The target is the bacterial hydrogenase maturation factor HypA: MHEFSLAVNIFDIVLETVQKEKINRVYTINLDVGKLMAVVPESLIFGFEAVSKGTLLENTRLEINEIPVTVRCKKCGTESEIDEFIFMCPKCNGIDLEMLSGQDMQIVSLEVEKNGNYNA

The starting design was an 89-residue minibinder: VRELELLKRLRRYNRVYRRIFEAAMRLMRKYLKNGDVSRFLREFEREIRRILREAGLDPDSPFQRAFIRDQIRRYRRMFRKHLRILRRQ

Computed backbone of the complex, before any changes:
Amino acid sequence: MHEFSLAVNIFDIVLETVQKEKINRVYTINLDVGKLMAVVPESLIFGFEAVSKGTLLENTRLEINEIPVTVRCKKCGTESEIDEFIFMCPKCNGIDLEMLSGQDMQIVSLEVEKNGNYNA
Amino acid sequence: VRELELLKRLRRYNRVYRRIFEAAMRLMRKYLKNGDVSRFLREFEREIRRILREAGLDPDSPFQRAFIRDQIRRYRRMFRKHLRILRRQ
């Protein structure tokens, strides 16, 4: 299951950040997930719960925001939101498209309880 | 509660997914007009295995075998949807 490998990767990144920033507690991990990645949110949440059990990140909530696939057609210049299974310009049916969003996953932010002040 | 902005990209997974998508689009350009889904999928699986190995992942491990199966299912559906659109035109 590829969601489990992804959960392990998210866990490692967040745990490293928590240790480096000396964060006491993480309430929420905010994720942007491109629709083109076809991640099943429930499977990712389940995988993260399994990886985080018994650690500092146990009971941390994953907040998953699905990012639509948006493209610019190289033939006609139209920017559009498209179906992740129909990779085609809705105006001219061109298939030569520039990807603008929906291809990547990103950890956007953490909602935390800090151990002391978080200042520069 | 404070919000800590992180903006961390999952470099290896994002790259693997992007390369798989690009391979699928290249192979669809090659096989879509004659509807050869079998050749498309056979060559696509070969590309996925190569991409995984180049990323330091074993394509024969249980996790990667499951991943390959999911990618094949996904892009078979995409190929068939594009083929239906092409045939209506």

The site centred on HypA's strand from Asp104 to Val112, which paired with the binder's N-terminal strands through backbone hydrogen bonds. The binder's first and third helices covered the target's N-terminal helix, the patch around Leu36 and Met37, and a hydrophobic loop from Phe85 to Met88. All structures and binding effects here are model predictions, and experiments might show something different.

Each variant was built on the best design so far, called the parent. Substitutions always came in groups, so their individual effects can only be inferred.

## Variant 1

Leu4Met/Asn14His/Phe67Ile/Met78His touched every part of the interface. Binder Leu4 had paired with target Leu110, while Asn14 lay against Asp104 and hydrogen-bonded to the Met105 backbone. On the third helix, Phe67 and Met78 had met target His2 and Phe85, respectively. The variant ranked far lower than the start. It had no reliable bound pose, leaving the cause unclear.

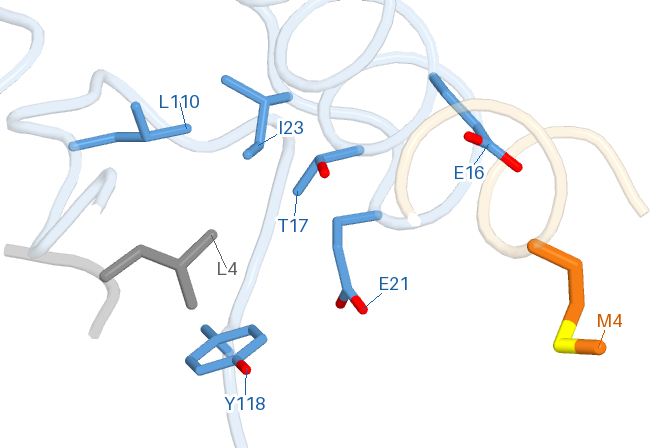
Leu4Met overlaid on the parent's pose near target Thr17 and Leu110, with the old side chain gray, the new one orange and target residues blue. Only one of the repeated predictions is pictured each time, with dashes for its possible hydrogen bonds; the description keeps to bonds found in a majority of the models.

## Variant 2

Leu6Met/Asn14Lys/Arg29Lys changed Asn14 again, along with a loop leucine nestled against target Thr17, Ile107 and Leu110, and an arginine resting on target Ile95. Predicted affinity was much lower, and the binder could not be placed with confidence. Position 14, shared with the previous variant, was a plausible suspect.

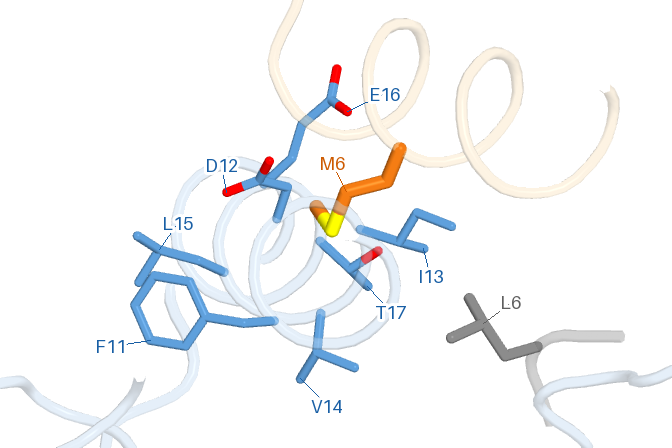
Leu6Met overlaid on the parent's pose near target Ile13, Glu16 and Thr17.

## Variant 3

In Leu7Val/Leu10Tyr/Met78Tyr, the old Leu7 had paired with target Ile107 and Val108, Leu10 had touched target Asn9, Met105 and Ile107, and Met78 had met Phe85. The set was predicted to impair binding. Tyr10 hydrogen-bonded to target Asn9 and Tyr78 reached target Phe87, but Val7 only grazed the target strand. Looser strand pairing may have outweighed the additions.

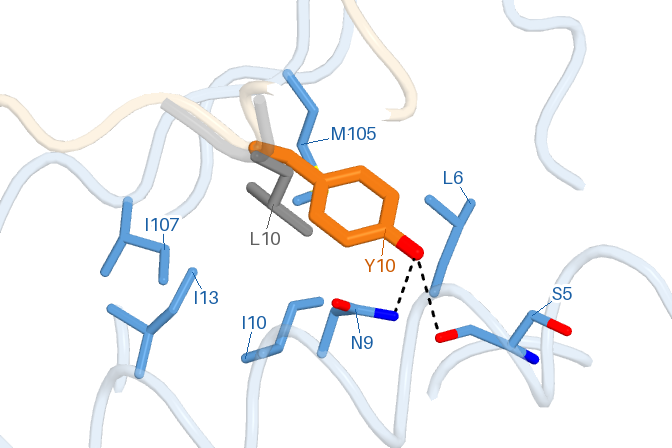
Leu10Tyr among target Leu6, Asn9, Met105 and Ile107.

## Variant 4

Arg2Pro/Gln71Arg/Arg74Phe altered the N-terminus and third helix. Arg2 had paired with target Val112, Gln71 had no lasting partner, and Arg74 had bonded to the target's Leu36 backbone beside Ala38 and Phe85. This variant outperformed the start in silico and became the parent.

In a shifted pose, Arg71 hydrogen-bonded to the backbone of target Leu36 and Met37, while Phe74 settled against Leu36, Ala38, Glu84 and Phe85. The binder's N-terminal pairing loosened, and its Arg9 formed a salt bridge with target Glu16. The gain probably came from a division of labour, with arginine serving the backbone carbonyls and an aromatic ring covering the nonpolar surface.

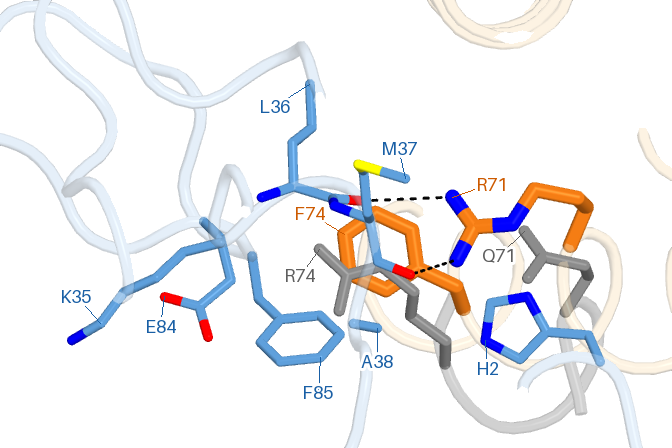
Arg74Phe and Gln71Arg beside target Leu36, Met37, Ala38 and Phe85.

## Variant 5

Phe21Leu/Phe63Glu/Arg71Lys/Phe74Tyr replaced that new pair, plus Phe21, which had sat on target Leu36, Phe87 and Met99, and Phe63, which had covered target Phe4 and Ser5. It ranked lower. Leu21 kept the same partners, but Glu63 lost target Phe4, and both Lys71 and Tyr74 lost Leu36. A poorer hold on those two sites could account for the decline.

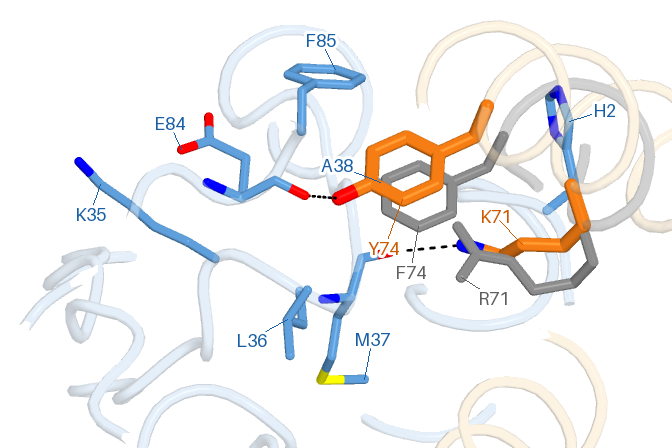
Phe74Tyr and Arg71Lys near target Leu36, Met37, Glu84 and Phe85.

## Variant 6

Arg29Phe/Arg71Gln/Tyr75His undid the backbone-binding arginine at 71. Arg29 had only brushed target Ile95, and Tyr75 had no consistent contact. Predicted affinity fell steeply. Phe29 rested on Ile95, but neither Gln71 nor His75 engaged the target, and binder Phe21 lost Met99. This pointed to Arg71, although His75 might also have disturbed the binder's own fold.

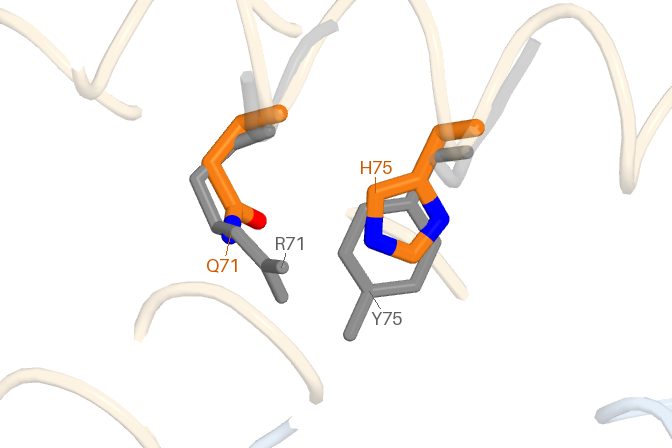
Arg71Gln and Tyr75His, with the parent overlaid on the new pose and no target residue near enough to draw.

## Variant 7

Arg71Glu/Arg77Glu/Met78Leu exchanged Arg71 and two third-helix residues that had leaned on target Phe85. The result underperformed the parent in silico. Leu78 added target Phe87, but Glu71 lost the backbone bonds and Glu77 disengaged. A carboxylate cannot donate hydrogen bonds to carbonyls, which likely mattered at position 71.

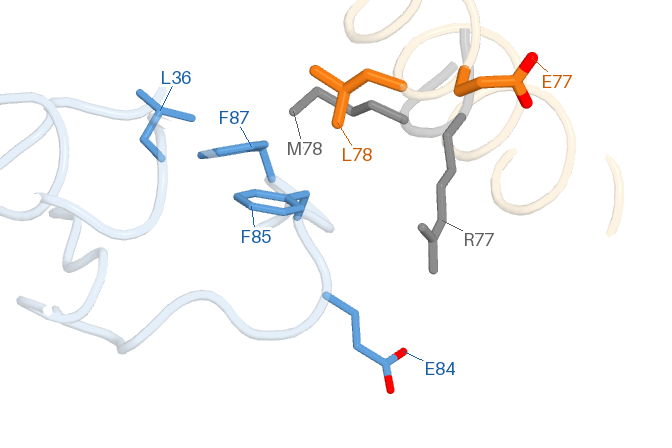
Met78Leu and Arg77Glu beside target Glu84, Phe85 and Phe87.

## Variant 8

Asn14Ser/Phe63Asp/Arg71Gln/Ile85Leu replaced the backbone-binding Asn14 and Arg71, the ring on target Phe4, and an isoleucine against target Ile86 and Met88. Predicted affinity was lower. The pose moved, with Ser14 bonding to target Asp104 and Asp63 to Ser5, while Gln71 sat idle and Leu85 kept only Ile86. The new polar contacts apparently did not repay the lost backbone bonds and packing.

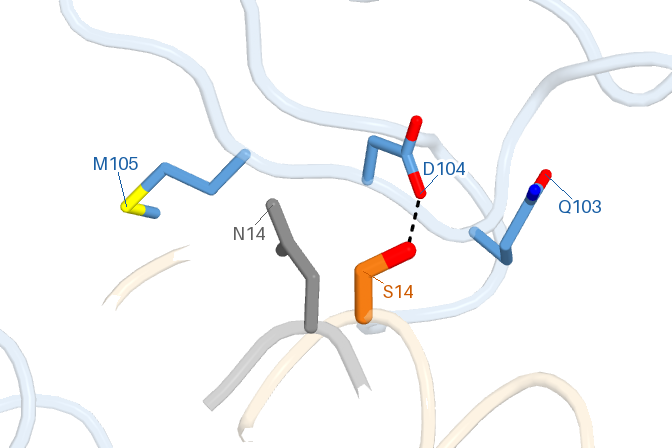
Asn14Ser next to target Gln103, Asp104 and Met105.

## Variant 9

Tyr17Asp/Phe74Met/Arg77Lys removed a first-helix tyrosine that had hydrogen-bonded to target His2 and lain against Met37, and changed two neighbours of target Phe85. It ranked below the parent. Asp17 made only glancing contact, and Met74 kept target Leu36 and Ala38 but lost Glu84 and Phe85. Lys77 still reached Phe85, so the missing rings were the likelier cause.

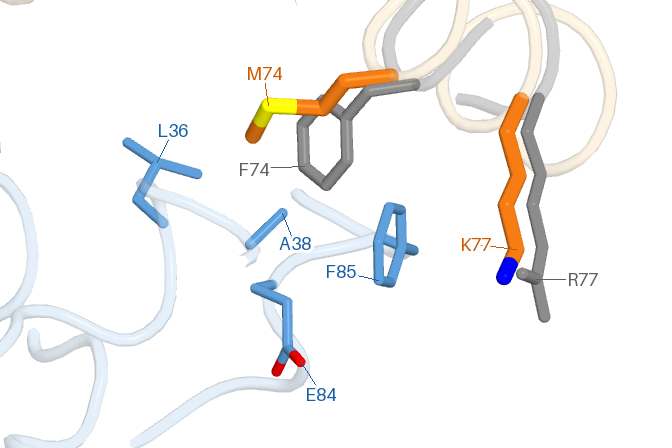
Phe74Met and Arg77Lys with target Leu36, Ala38, Glu84 and Phe85.

## Variant 10

Before Glu3Gln/Tyr13Ile/Asp70Leu/Arg77Lys, binder Glu3 had skimmed target Val108, while Tyr13, Asp70 and Arg77 had touched target Asn9, His2 and Phe85, respectively. The combination was predicted to improve binding, and all four substitutions were carried forward. Binder Ile13 and Lys77 kept their predecessors' partners, Leu70 only brushed His2, and Gln3 was free. Binder Leu6 moved from target Leu110 to Ile13. These contacts do not readily explain the gain.

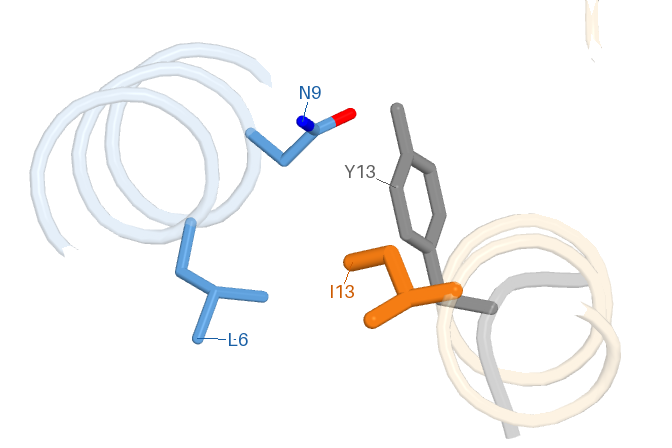
Tyr13Ile beside target Leu6 and Asn9.

## Variant 11

Asn14Arg/Ala66Ser/Lys77His changed the asparagine at target Asp104 and Met105, an alanine just reaching target Met1, and the lysine on Phe85. It ranked far below the new parent. Yet Arg14 kept the Met105 backbone bond and added a salt bridge to Asp104, Ser66 met target His2, and His77 stayed on Phe85. Binder Arg18 lost target Gln103, and Arg71 traded its Leu36 bond for one to Ala38, but so large a drop is hard to read from the contacts.

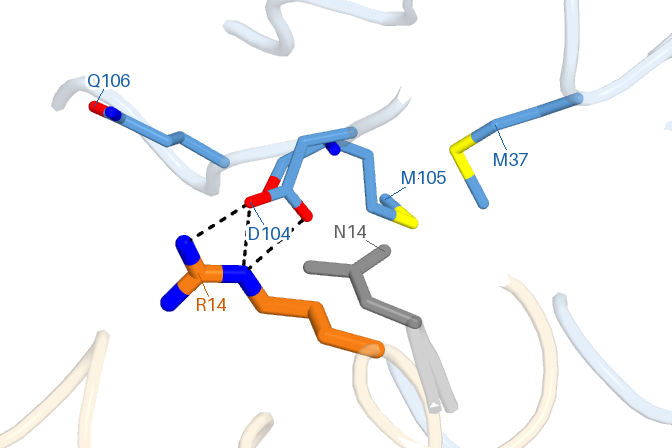
Asn14Arg near target Met37, Asp104 and Met105.

## Variant 12

In Leu6Glu/Arg9Leu/Tyr17Arg/Phe63Arg, binder Leu6 and Arg9 had both touched target Ile13, with Arg9 also bridging to Glu16. Tyr17 had engaged target His2 and Met37, and Phe63 had covered Phe4. Binding was predicted to be severely impaired. Arg17 retained the tyrosine's partners, but Arg63 moved to target Ser5, Leu9 could form no salt bridge, and Glu6 sat close to target Glu16. Charge repulsion and lost aromatic packing probably both contributed.

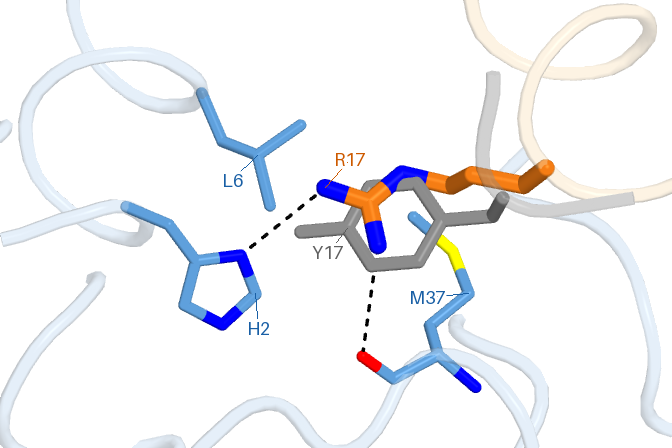
Tyr17Arg among target His2, Leu6 and Met37.

## Variant 13

Arg9Glu/Asn14Asp/Gln89Met put acids where the parent had faced target Glu16 and Asp104, and replaced a terminal glutamine that grazed target Asn93. Predicted affinity was far lower, and no dependable pose emerged. Repulsion from those target carboxylates is a reasonable guess.

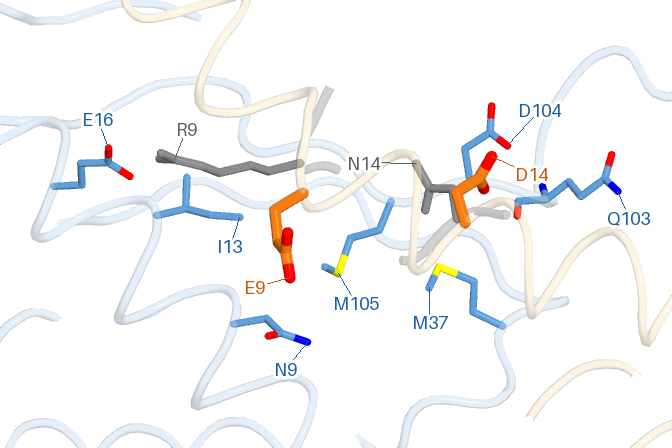
Asn14Asp and Arg9Glu with target Glu16, Asp104 and Met105.

## Variant 14

Arg9His/Asn14Tyr/Arg71Trp/Met78Ile exchanged the partners of target Glu16 and Phe85, and placed large rings at the backbone-binding positions 14 and 71. The variant underperformed badly in silico. With no credible complex to inspect, one can only suspect that the rings fitted those polar sites poorly.

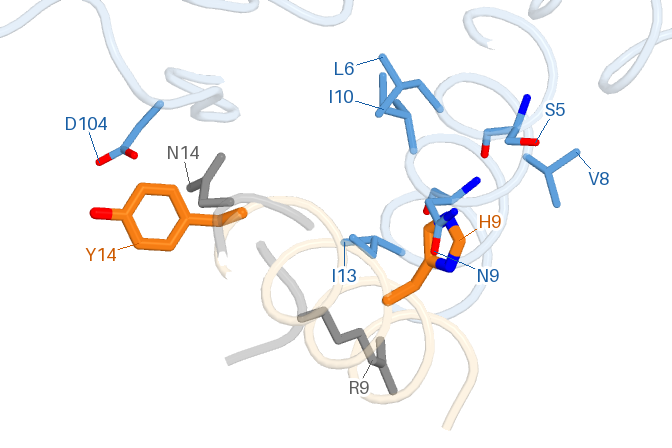
Asn14Tyr and Arg9His overlaid on the parent's pose near target Asn9, Ile13 and Asp104.

## Variant 15

Asn14Gly/Arg18Gln/Phe21Ala/Tyr75Leu mainly trimmed the first helix. Besides Asn14, it removed Arg18's salt bridge with target Asp104 and Phe21's ring on Leu36, Phe87 and Met99; Tyr75 had no steady partner. It ranked much lower, and its placement was uncertain. Smaller side chains probably stripped this binding face, and glycine may have destabilized the helix.

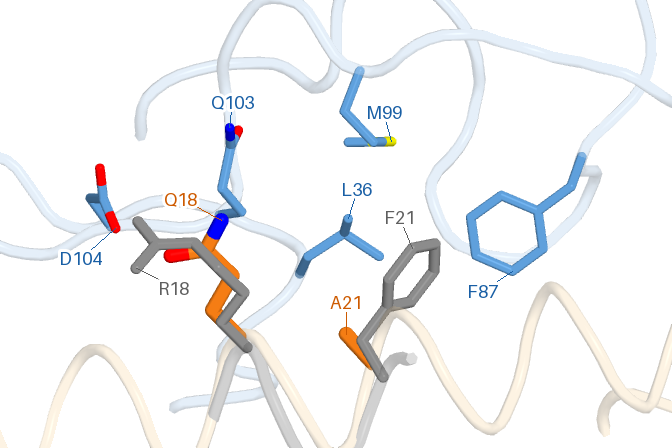
Phe21Ala and Arg18Gln with target Leu36, Phe87, Met99 and Asp104.

## Variant 16

Ile13Met/Phe63Leu/Phe74Tyr altered the residues lying on target Asn9, on Phe4, and between Leu36 and Phe85. Predicted affinity dropped sharply. Met13 added target Leu6, but Leu63 scarcely reached Phe4. As in variant 5, Tyr74 bonded to the target's Glu84 backbone and lost Leu36, suggesting that its hydroxyl drew the ring away from useful packing.

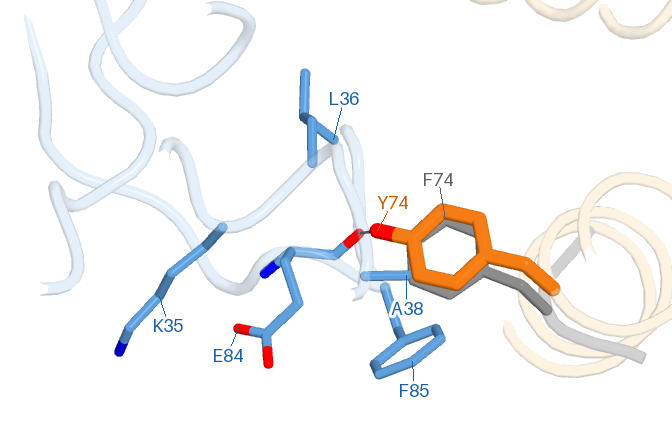
Phe74Tyr beside target Leu36, Ala38, Glu84 and Phe85.

## Variant 17

With Leu7Asn/Phe67Thr/His82Leu, the outgoing Leu7 had lightly touched target Gln106, Phe67 had met His2, and His82 had lain on target Ile86 and Phe87, bonding to the latter's backbone. Predicted affinity was essentially unchanged, and the parent was kept. Asn7 bonded to the target's Ile107 backbone, Thr67 only skimmed His2, and Leu82 lay against Phe87 and Met88 without the hydrogen bond. Gains and losses may have cancelled.

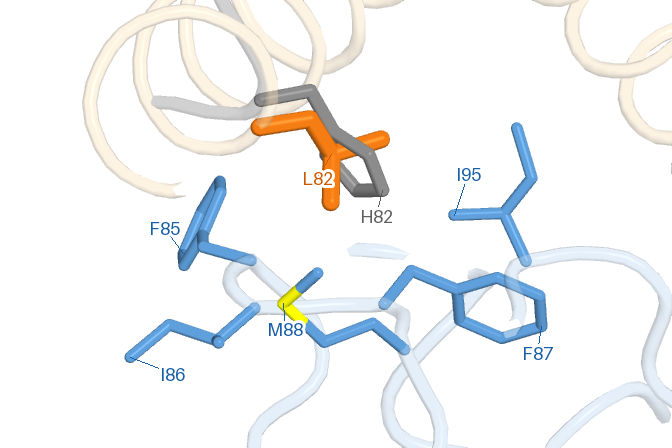
His82Leu by target Ile86, Phe87 and Met88.

## Variant 18

Leu10His/Ile13Asn/Phe21Ile replaced a loop leucine tucked against target Ile13, Gln106 and Ile107, the isoleucine on target Asn9, and the ring on Leu36, Phe87 and Met99. The set was predicted to impair binding greatly and gave no trustworthy pose. Polar side chains at 10 and 13 may have been costly to bury, and isoleucine may have filled the ring's space poorly.

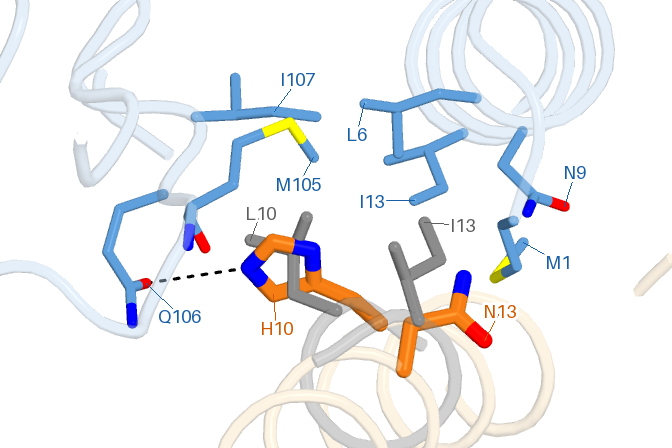
Leu10His and Ile13Asn near target Asn9, Ile13 and Ile107.

## Variant 19

Gln3Lys/Glu5Leu/Arg9Lys was confined to the binder's strands. Gln3 had been unengaged, Glu5 had formed a salt bridge with target Lys20, and Arg9 had touched target Ile13 and bridged to Glu16. The variant ranked higher and became the parent.

The pose shifted, bringing Lys3 onto target Ser109 and Lys9 onto Gln106, with Leu5 brushing Val108 and Ser109. Binder Val1 regained target Tyr27, and Pro2 paired with the Val112 backbone. Giving up the salt bridges to the target helix may have let the N-terminus lie along the target strand again.

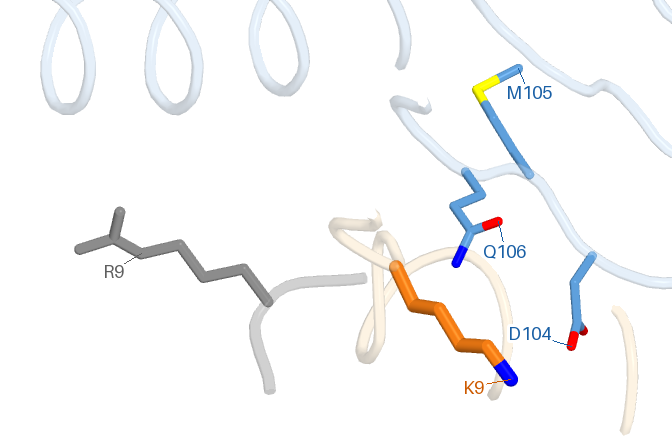
Arg9Lys near target Asp104, Met105 and Gln106, with the parent overlaid on the new pose.

## The best design and what HypA favors

Variant 19 was the best overall and ranked far above the start. It combined the substitutions of variants 4, 10 and 19: VPKLLLLKKLRRINRVYRRIFEAAMRLMRKYLKNGDVSRFLREFEREIRRILREAGLDPDSPFQRAFIRLRIRFYRKMFRKHLRILRRQ

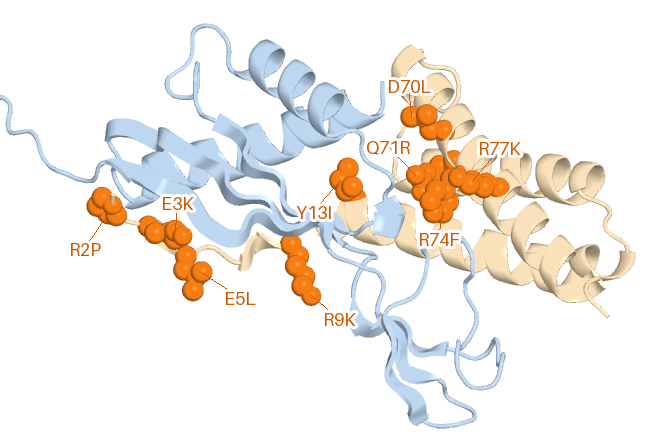
The final complex, with the target pale blue, the binder pale orange and side chains that differ from the start as orange spheres.

The predictions favor a binder whose N-terminal backbone pairs along target Met105 to Val112, with leucines at binder positions 4, 6 and 10 covering the adjoining nonpolar surface. On the first helix they favor Asn14 at the target's Met105 backbone, Tyr17 on Met37, Arg18 beside Asp104, and Phe21 against Leu36, Phe87 and Met99. On the third helix they favor Phe63 on target Phe4, Arg71 donating to the Leu36 and Met37 backbone, and Phe74 spanning Leu36 and Phe85. Binder positions 77, 78, 81, 82 and 85 supply side-chain packing against the target's Phe85 to Met88 loop, with some latitude at 77 and 82.

The predictions argue against acids facing target Glu16 or Asp104, polar residues at binder position 10, and replacing the rings at 17, 21, 63 or 74, even with close relatives. Every variant that gave up Asn14 or Arg71 also ranked lower, although neither was changed alone. Extra hydrogen bonds were no guarantee of higher predicted affinity, especially when they came at the expense of strand pairing or aromatic packing.